Client: The target is GABA(A) receptor-associated protein b: MKFLYKEEHPFEKRRSEGEKIRKKYPDRVPVIVEKAPKARIGDLDKKKYLVPSDLTVGQFYFLIRKRIHLRAEDALFFFVNNVIPPTSATMGLLYQEHHEEDFFLYIAYSDESVYGGTLREM

The starting minibinder is: MKKIKLDDIEIEIFSEDDEVWIDVDKKALTEYMLNSEEALIALLVQFRHMLKDILESEENSKQSIENAIDFLEYLISFIEKYVKKRKQ

Folding the sequences together gives this model.
Amino acid sequence: MKFLYKEEHPFEKRRSEGEKIRKKYPDRVPVIVEKAPKARIGDLDKKKYLVPSDLTVGQFYFLIRKRIHLRAEDALFFFVNNVIPPTSATMGLLYQEHHEEDFFLYIAYSDESVYGGTLREM
Amino acid sequence: MKKIKLDDIEIEIFSEDDEVWIDVDKKALTEYMLNSEEALIALLVQFRHMLKDILESEENSKQSIENAIDFLEYLISFIEKYVKKRKQ
């Protein structure tokens, strides 16, 4: 998945920041959240989150819904490495399994339940 | 680092390098959700969307159904806590 954060920040700077924030806040995980390409859903004004490792994906899902002001009729789906994560998982487990070499976890959100998987082989 | 409260469930953390983080307060978010009819409704609506996506798909993947079951189990657990809080 493609993230603007990676295009706007050099890898070494991201790695240095990610490593530093992990040491300073060991009970939290750093997460970048961006809208999936071409998704028809509200924008997120802040993309950098410091998330308690024992927060569930379901709780984070609700937080993001609140921040983009979704209506009751609007769907929201998360994607980590092109896969929808389990709602019952903790953000800490998700981070452990999917963080990148810069020590960030990257999450895309969309109004559609299918991301890249039908168009890409992963 | 400076900390500025945004609302009841999160704060901004400002670094000296002009990097801004949203620090999420798990305890506050949990309490907010358990006192929020809006949170309960949003979870129910999301489950309905997941089921509609499966129904409207010509290809029902096992993964889509497993995701919906996982969401339903999460929803049941949330409702149990929500109801328990009301009985107190």

How do they fit together?

Consultant: The binder's third strand pairs backbone to backbone with target Lys48 and Leu50, setting binder Trp21 among target Ile21, Pro30 and Phe104. The binder's helices cover a neighboring surface, from target Phe62 and Lys66 across to Thr87. All structures and outcomes here come from computation rather than measurement. Each round is compared with the baseline, the best design so far.

Client: The first round changes aspartate 17 to asparagine, in a binder loop that grazes target Lys20. What happens?

Consultant: It ranks better and becomes the baseline. Asn17 holds no steady contact with the target, so the contacts leave this gain unexplained.

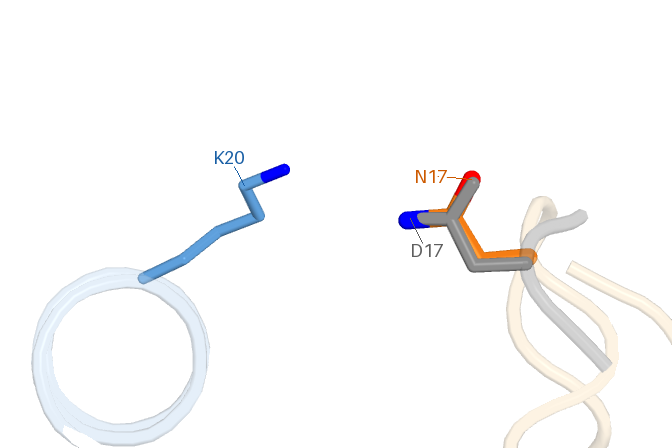
Aspartate 17 to asparagine near target Lys20, with the old side chain gray, the new one orange and target residues blue. Throughout, dashed lines are the polar contacts of just the one model drawn; only those that persist from model to model count as bonds in the text.

Client: Next come tryptophan 21 to tyrosine and methionine 33 to phenylalanine. The tryptophan sits in the target's Ile21 pocket, and the methionine lies against target Gln59 and Phe62.

Consultant: That is a large predicted loss. Tyr21 hydrogen-bonds to target Glu17 but no longer packs against Pro30, Tyr49 or Phe104, while Phe33 loses target Gln59. The smaller ring may underfill the pocket, though either substitution could be responsible.

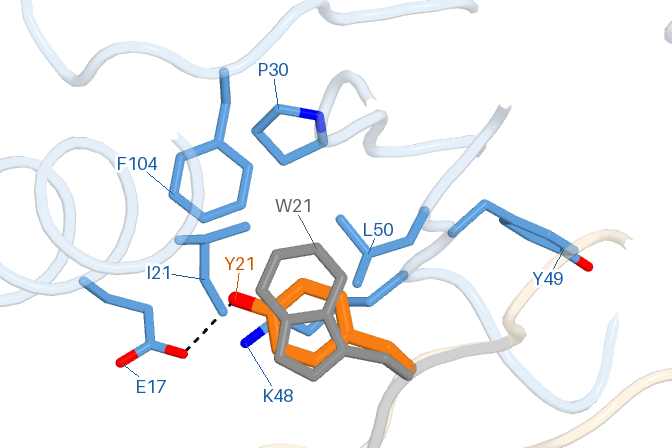
Tryptophan 21 to tyrosine, with target Glu17, Ile21, Pro30, Leu50 and Phe104.

Client: What about tyrosine 74 to serine? The ring, on the binder's third helix, rests on target Thr56, Gly58 and Thr87, with hydrogen bonds to Thr56 and the Gln59 backbone.

Consultant: It is predicted to diminish binding. Ser74 offers only a hydrogen bond to target Thr87. Glycine has no side chain, so the surface around target Gly58 probably leaves room for a ring that serine cannot fill.

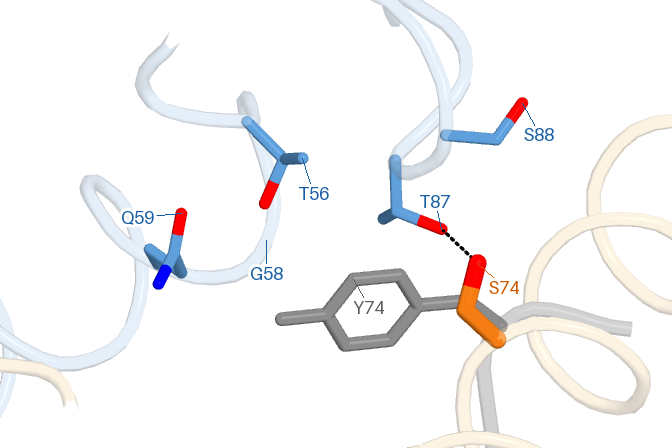
Tyrosine 74 to serine, with target Thr56, Gly58, Gln59 and Thr87.

Client: Now methionine 1 to phenylalanine, glutamate 10 to serine, tyrosine 32 to phenylalanine and serine 36 to alanine. Respectively, the old residues touch target Lys24, form a salt bridge with Arg67, pack against Phe62 and Lys66, and brush Phe62.

Consultant: This variant ranks worse. Phe32 preserves the packing, but the other new residues make no lasting target contact. Losing the salt bridge may contribute, though it isn't tested alone.

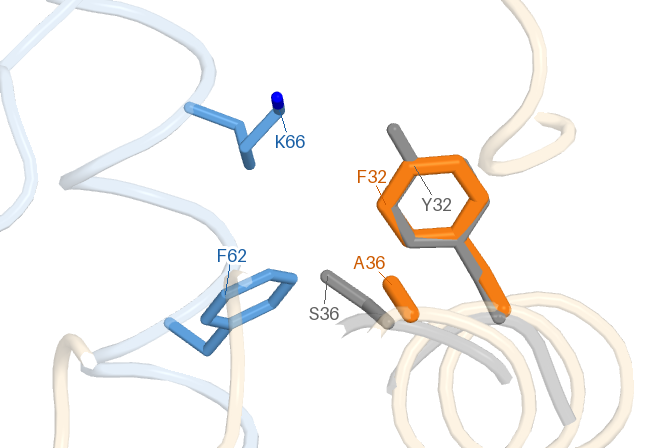
Tyrosine 32 to phenylalanine and serine 36 to alanine, with target Phe62 and Lys66.

Client: Then aspartate 23 to alanine, alanine 42 to serine, leucine 55 to lysine and tyrosine 74 to tryptophan. Binder Asp23 pairs with target Arg28, Ala42 touches target Ala72, Leu55 has no steady partner, and Tyr74 covers target Gly58.

Consultant: Together they give a predicted gain, and all enter the baseline. Trp74 retains the hydrogen bond to target Thr56 and extends its packing to Gln59 and Ser88. Ala23 gives up the salt bridge, Ser42 stays on target Ala72, and Lys55 remains unengaged. The broader ring plausibly helps, but cannot be credited separately.

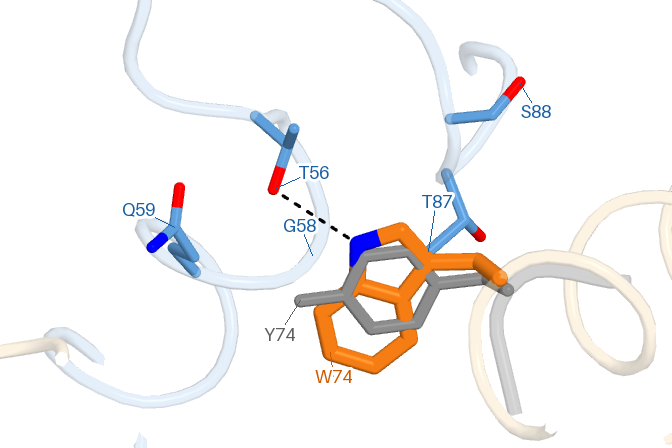
Tyrosine 74 to tryptophan, with target Thr56, Gly58, Gln59, Thr87 and Ser88.

Client: And tyrosine 32 to alanine? In the binder's first helix, it lies against target Phe62 and Lys66, hydrogen-bonding to the latter.

Consultant: The result is a much poorer predicted binder. Ala32 still touches target Phe62 but loses Lys66. A ring can span both the aromatic face and the lysine's hydrocarbon stem, and a methyl group is presumably too short.

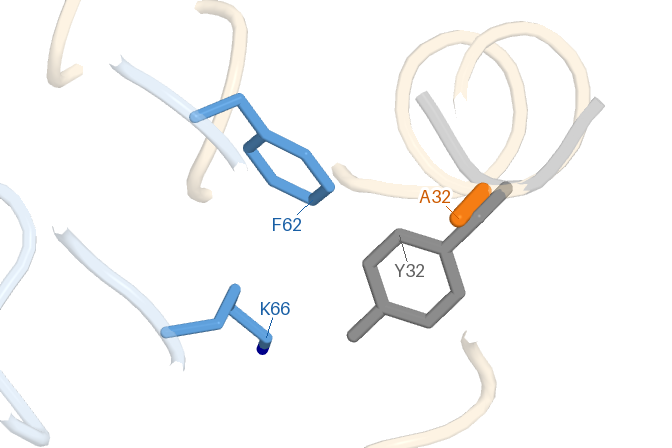
Tyrosine 32 to alanine, with target Phe62 and Lys66.

Client: How about methionine 50 to phenylalanine with tryptophan 74 to threonine? The methionine contacts target Phe77, and the tryptophan spreads from target Thr56 to Ser88.

Consultant: They rank far worse. Phe50 adds contact with target Ile84, but Thr74 is left with just a hydrogen bond to the target's Ser88 backbone. This echoes the serine result, although Phe50 may also cost something.

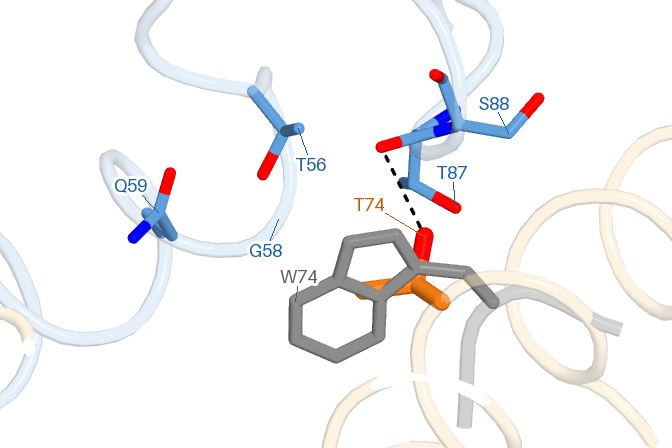
Tryptophan 74 to threonine, with target Thr56, Gly58, Thr87 and Ser88.

Client: The next round has methionine 33 to leucine and serine 42 to arginine. The former sits on target Gln59 and Phe62, the latter on target Ala72.

Consultant: The predicted loss is large. No reliable binding arrangement emerges, so there are no new contacts to read. Branched leucine might fit badly, or bulky arginine might crowd a site near the target's positively charged Arg65.

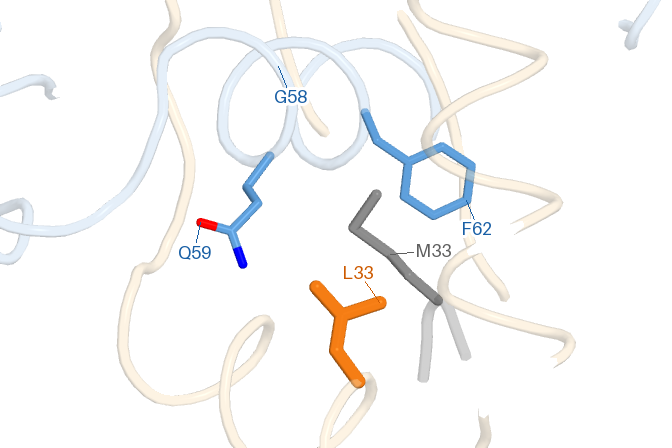
Methionine 33 to leucine, overlaid on the earlier pose, with target Gly58, Gln59 and Phe62.

Client: What of valine 45 to serine and asparagine 67 to leucine? The valine rests against target Glu73, and the asparagine only skims target Ile84.

Consultant: The pair is predicted to boost binding and is carried forward. Ser45 hydrogen-bonds to the backbone of target Ala72, while Leu67 packs against target Ile84. Each seems suited to its partner, a hydroxyl for polar backbone and a hydrocarbon for isoleucine, though their shares are unknown.

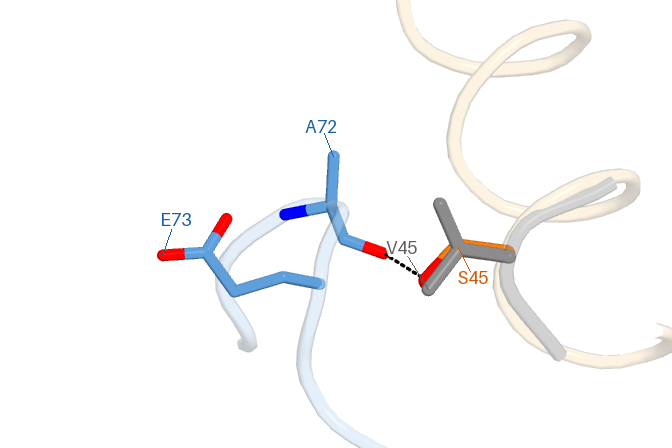
Valine 45 to serine, with target Ala72 and Glu73.

Client: Now tryptophan 21 to isoleucine, histidine 49 to asparagine, aspartate 70 to serine and tryptophan 74 to histidine. The tryptophans occupy the target's Ile21 pocket and Gly58 patch. Binder His49 hydrogen-bonds to the target's Glu73 backbone, and Asp70 to target Thr87 and Ser88.

Consultant: This ranks far worse, with no trustworthy placement on the target. Shrinking both tryptophans while altering hydrogen-bonding residues probably removes too much support at once.

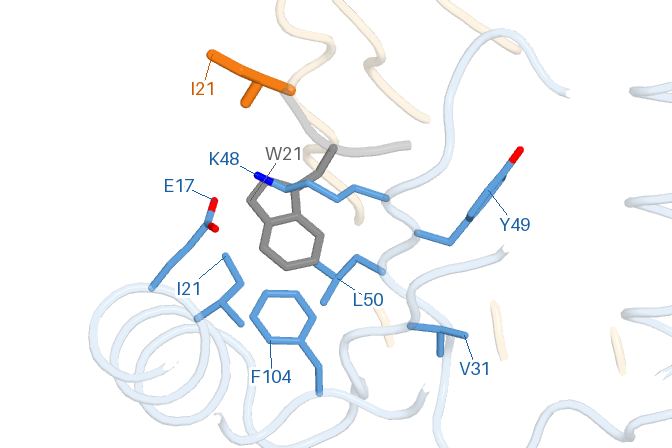
Tryptophan 21 to isoleucine, overlaid on the earlier pose, with target Ile21, Val31, Leu50 and Phe104.

Client: Suppose we take glutamate 31 to aspartate and tyrosine 32 to alanine. The glutamate has no steady target contact, and the tyrosine spans target Phe62 and Lys66.

Consultant: That is predicted to diminish binding sharply. Asp31 is likewise unengaged, and Ala32 hardly reaches target Phe62. Since Ala32 alone gave a large predicted loss, it is the likely cause.

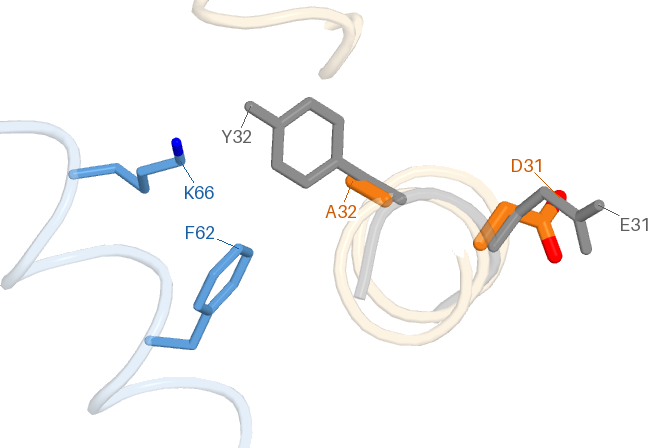
Tyrosine 32 to alanine and glutamate 31 to aspartate, with target Phe62 and Lys66.

Client: Next are glutamate 12 to leucine, valine 20 to alanine, leucine 67 to serine and tryptophan 74 to glutamate. In order, the old residues pair with target Lys46, graze Lys46 and Lys48, pack against Ile84, and cover the Gly58 patch.

Consultant: It is a far poorer predicted binder, and its position on the target is uncertain. A salt-bridging charge and hydrophobic side chains disappear together, so no single cause can be identified.

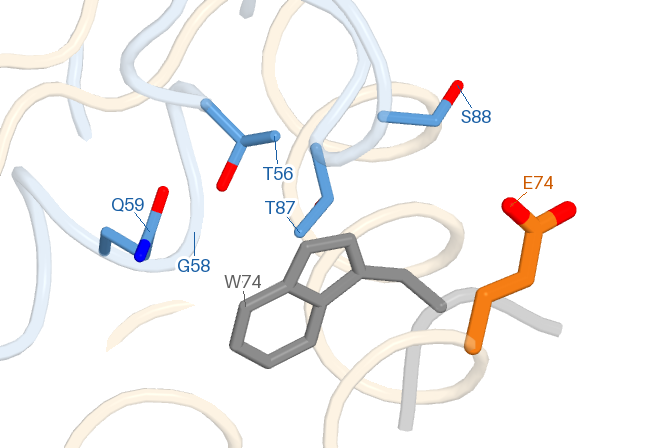
Tryptophan 74 to glutamate, overlaid on the earlier pose, with target Thr56, Gly58 and Thr87.

Client: And glutamate 59 to proline, in a binder loop with no steady target contact?

Consultant: A large predicted loss follows, with no dependable model of the complex. Contacts don't explain it. Proline restricts the backbone and might distort the loop between the binder's second and third helices.

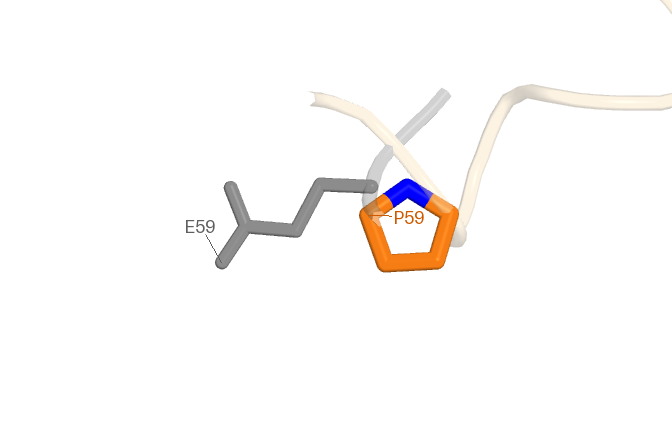
Glutamate 59 to proline, overlaid on the earlier pose, with no target residue near enough to draw.

Client: Then alanine 23 to glutamate, tyrosine 32 to phenylalanine, aspartate 53 to tyrosine and phenylalanine 71 to lysine. These positions respectively brush target Leu50, span Phe62 and Lys66, hydrogen-bond to Ser113, and rest on Thr87.

Consultant: The combination ranks worse. Glu23 restores a salt bridge to target Arg28, Phe32 keeps its packing, Tyr53 trades the hydrogen bond for packing, and Lys71 hydrogen-bonds to target Thr87. The contacts reveal no clear cause, and show that an added salt bridge doesn't guarantee a predicted gain.

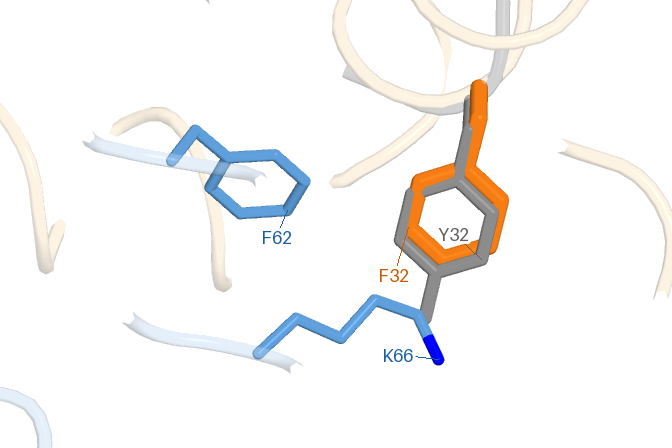
Tyrosine 32 to phenylalanine, with target Phe62 and Lys66.

Client: What about glutamate 10 to arginine and glutamate 16 to proline, both in the binder's second strand? Glu10 touches target Leu63 and pairs with Arg67, while Glu16 skims target Lys20.

Consultant: They rank far worse, and no convincing bound arrangement appears. Arg10 could repel target Arg67, and proline, lacking a backbone amide hydrogen, could disrupt the strand.

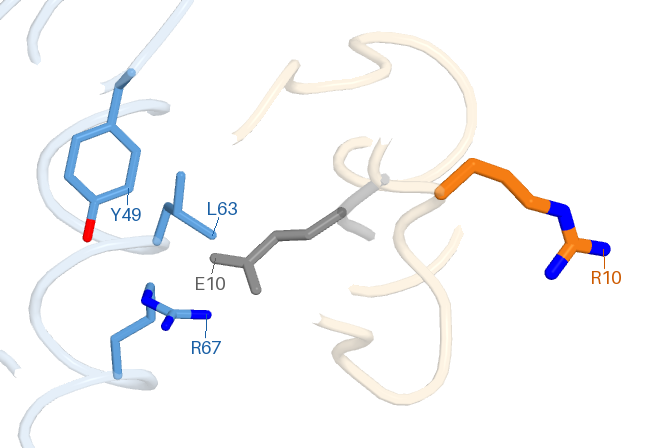
Glutamate 10 to arginine, with target Tyr49, Leu63 and Arg67.

Client: Now tryptophan 21 to valine and serine 36 to aspartate. The tryptophan fills the target's Ile21 pocket, and the serine has no lasting partner.

Consultant: These are predicted to diminish binding greatly. Val21 keeps target Lys48, Tyr49 and Leu50 but loses Glu17, Ile21, Pro30 and Phe104. Asp36 just grazes target Phe62 and Lys66. An underfilled pocket is the likelier explanation, consistent with the other replacements of Trp21.

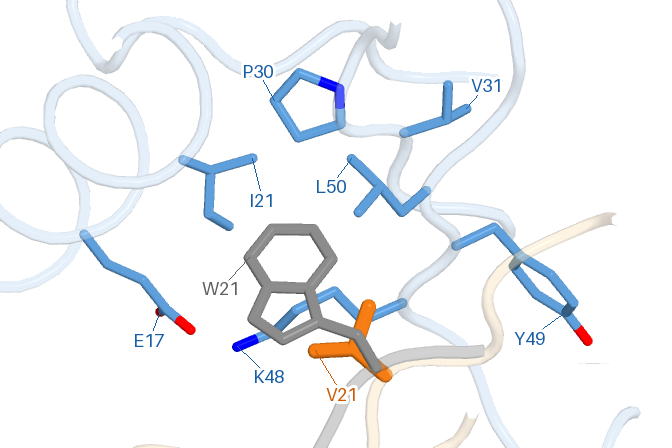
Tryptophan 21 to valine, with target Ile21, Pro30, Lys48, Tyr49 and Leu50.

Client: How do methionine 50 to phenylalanine and phenylalanine 71 to isoleucine fare? The methionine now only brushes target Phe77, and the phenylalanine lies on target Thr87.

Consultant: They produce a large predicted loss. Phe50 packs against target Phe77, while Ile71 scarcely meets target Tyr61 and Thr87. Both variants carrying Phe50 rank far worse, but each also removes a ring elsewhere, so its role stays open.

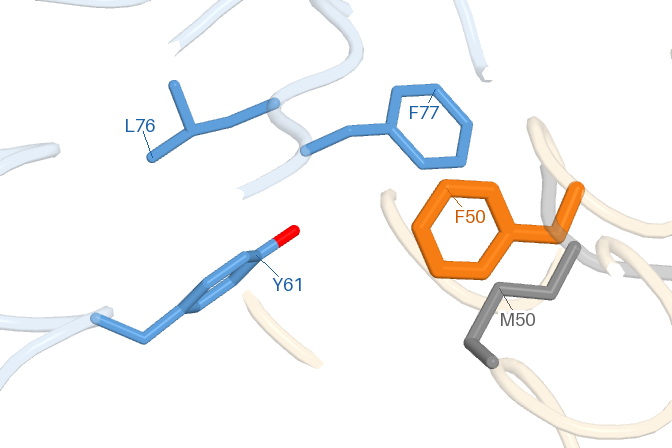
Methionine 50 to phenylalanine, with target Tyr61, Leu76 and Phe77.

Client: And isoleucine 13 to glutamine with serine 42 to glycine? The isoleucine lightly touches target Leu50, and the serine sits against target Ala72.

Consultant: That makes a poorer predicted binder. Gln13 has no steady target contact, and Gly42 only skims target Arg65 and Ala72. Glycine may loosen the binder's helix, or polar glutamine may weaken its internal packing.

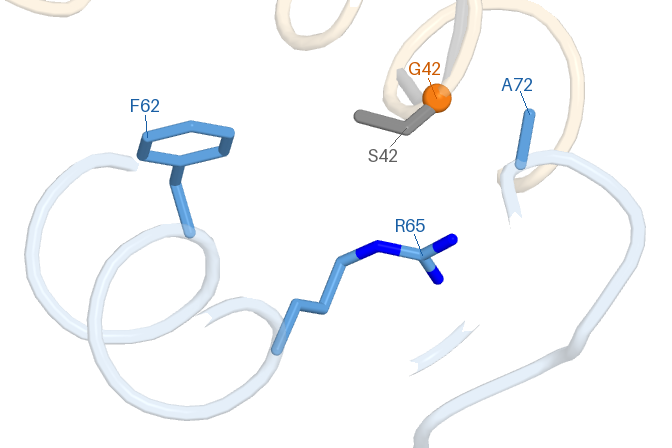
Serine 42 to glycine, with target Phe62, Arg65 and Ala72.

Client: What about serine 45 to valine and tryptophan 74 to phenylalanine? The serine hydrogen-bonds to the target's Ala72 backbone, and the tryptophan does so to target Thr56 while covering Gly58.

Consultant: This ranks far worse. Val45 packs against target Ala72 and Glu73, and Phe74 against target Gly58 and Thr87, but both hydrogen bonds vanish, along with packing on target Gln59 and Ser88. Hydrophobic contact alone seems insufficient, though the substitutions aren't separated.

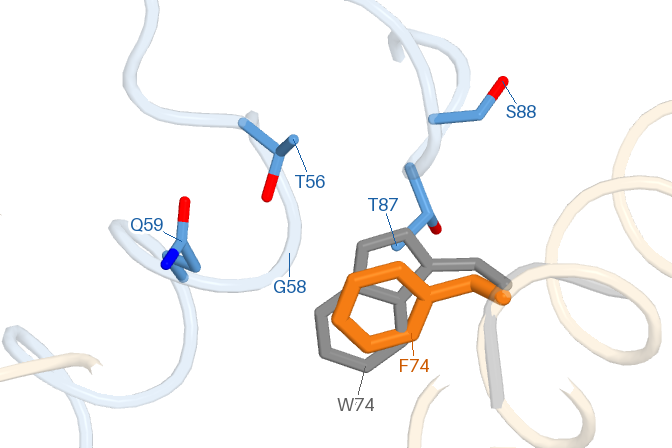
Tryptophan 74 to phenylalanine, with target Thr56, Gly58, Gln59, Thr87 and Ser88.

Client: Which design is best overall?

Consultant: The baseline from round nine, which ranks far better than the start and has a confidently predicted interface. It carries Asn17, Ala23, Ser42, Ser45, Lys55, Leu67 and Trp74.

Its sequence is: MKKIKLDDIEIEIFSENDEVWIAVDKKALTEYMLNSEEALISLLSQFRHMLKDIKESEENSKQSIELAIDFLEWLISFIEKYVKKRKQ

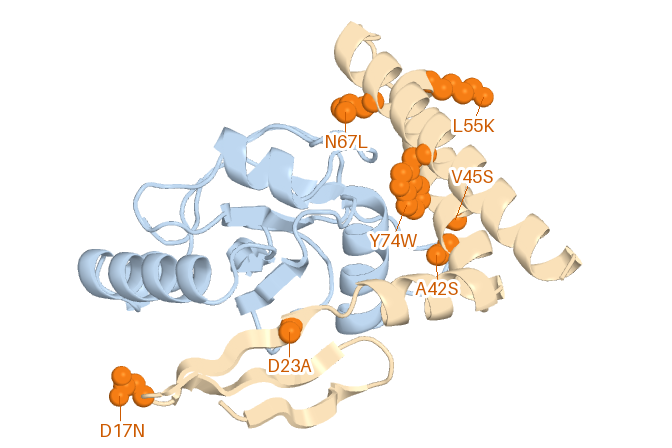
The final complex, with the target pale blue, the binder pale orange and side chains differing from the start as orange spheres.

Client: So what does this target want from a binder?

Consultant: The predictions favor a strand paired with target Lys48 and Leu50, supported by large aromatic side chains. Binder position 21 appears to need tryptophan to fill the pocket of target Ile21, Pro30 and Phe104. Position 32 needs a ring across target Phe62 and Lys66, with tyrosine in the best designs. Position 74 favors a broad ring that also hydrogen-bonds to target Thr56, as tryptophan and tyrosine do. Single substitutions support positions 32 and 74, whereas the case for 21 rests on combinations.

More tentatively, they favor serine at binder position 45 for the target's Ala72 backbone, leucine at 67 for target Ile84, methionine at 33 against target Gln59 and Phe62, and glutamate at 10 facing target Arg67. They argue against shrinking the aromatic anchors, placing positive charge opposite target Arg67, or introducing proline, even in a loop away from the interface.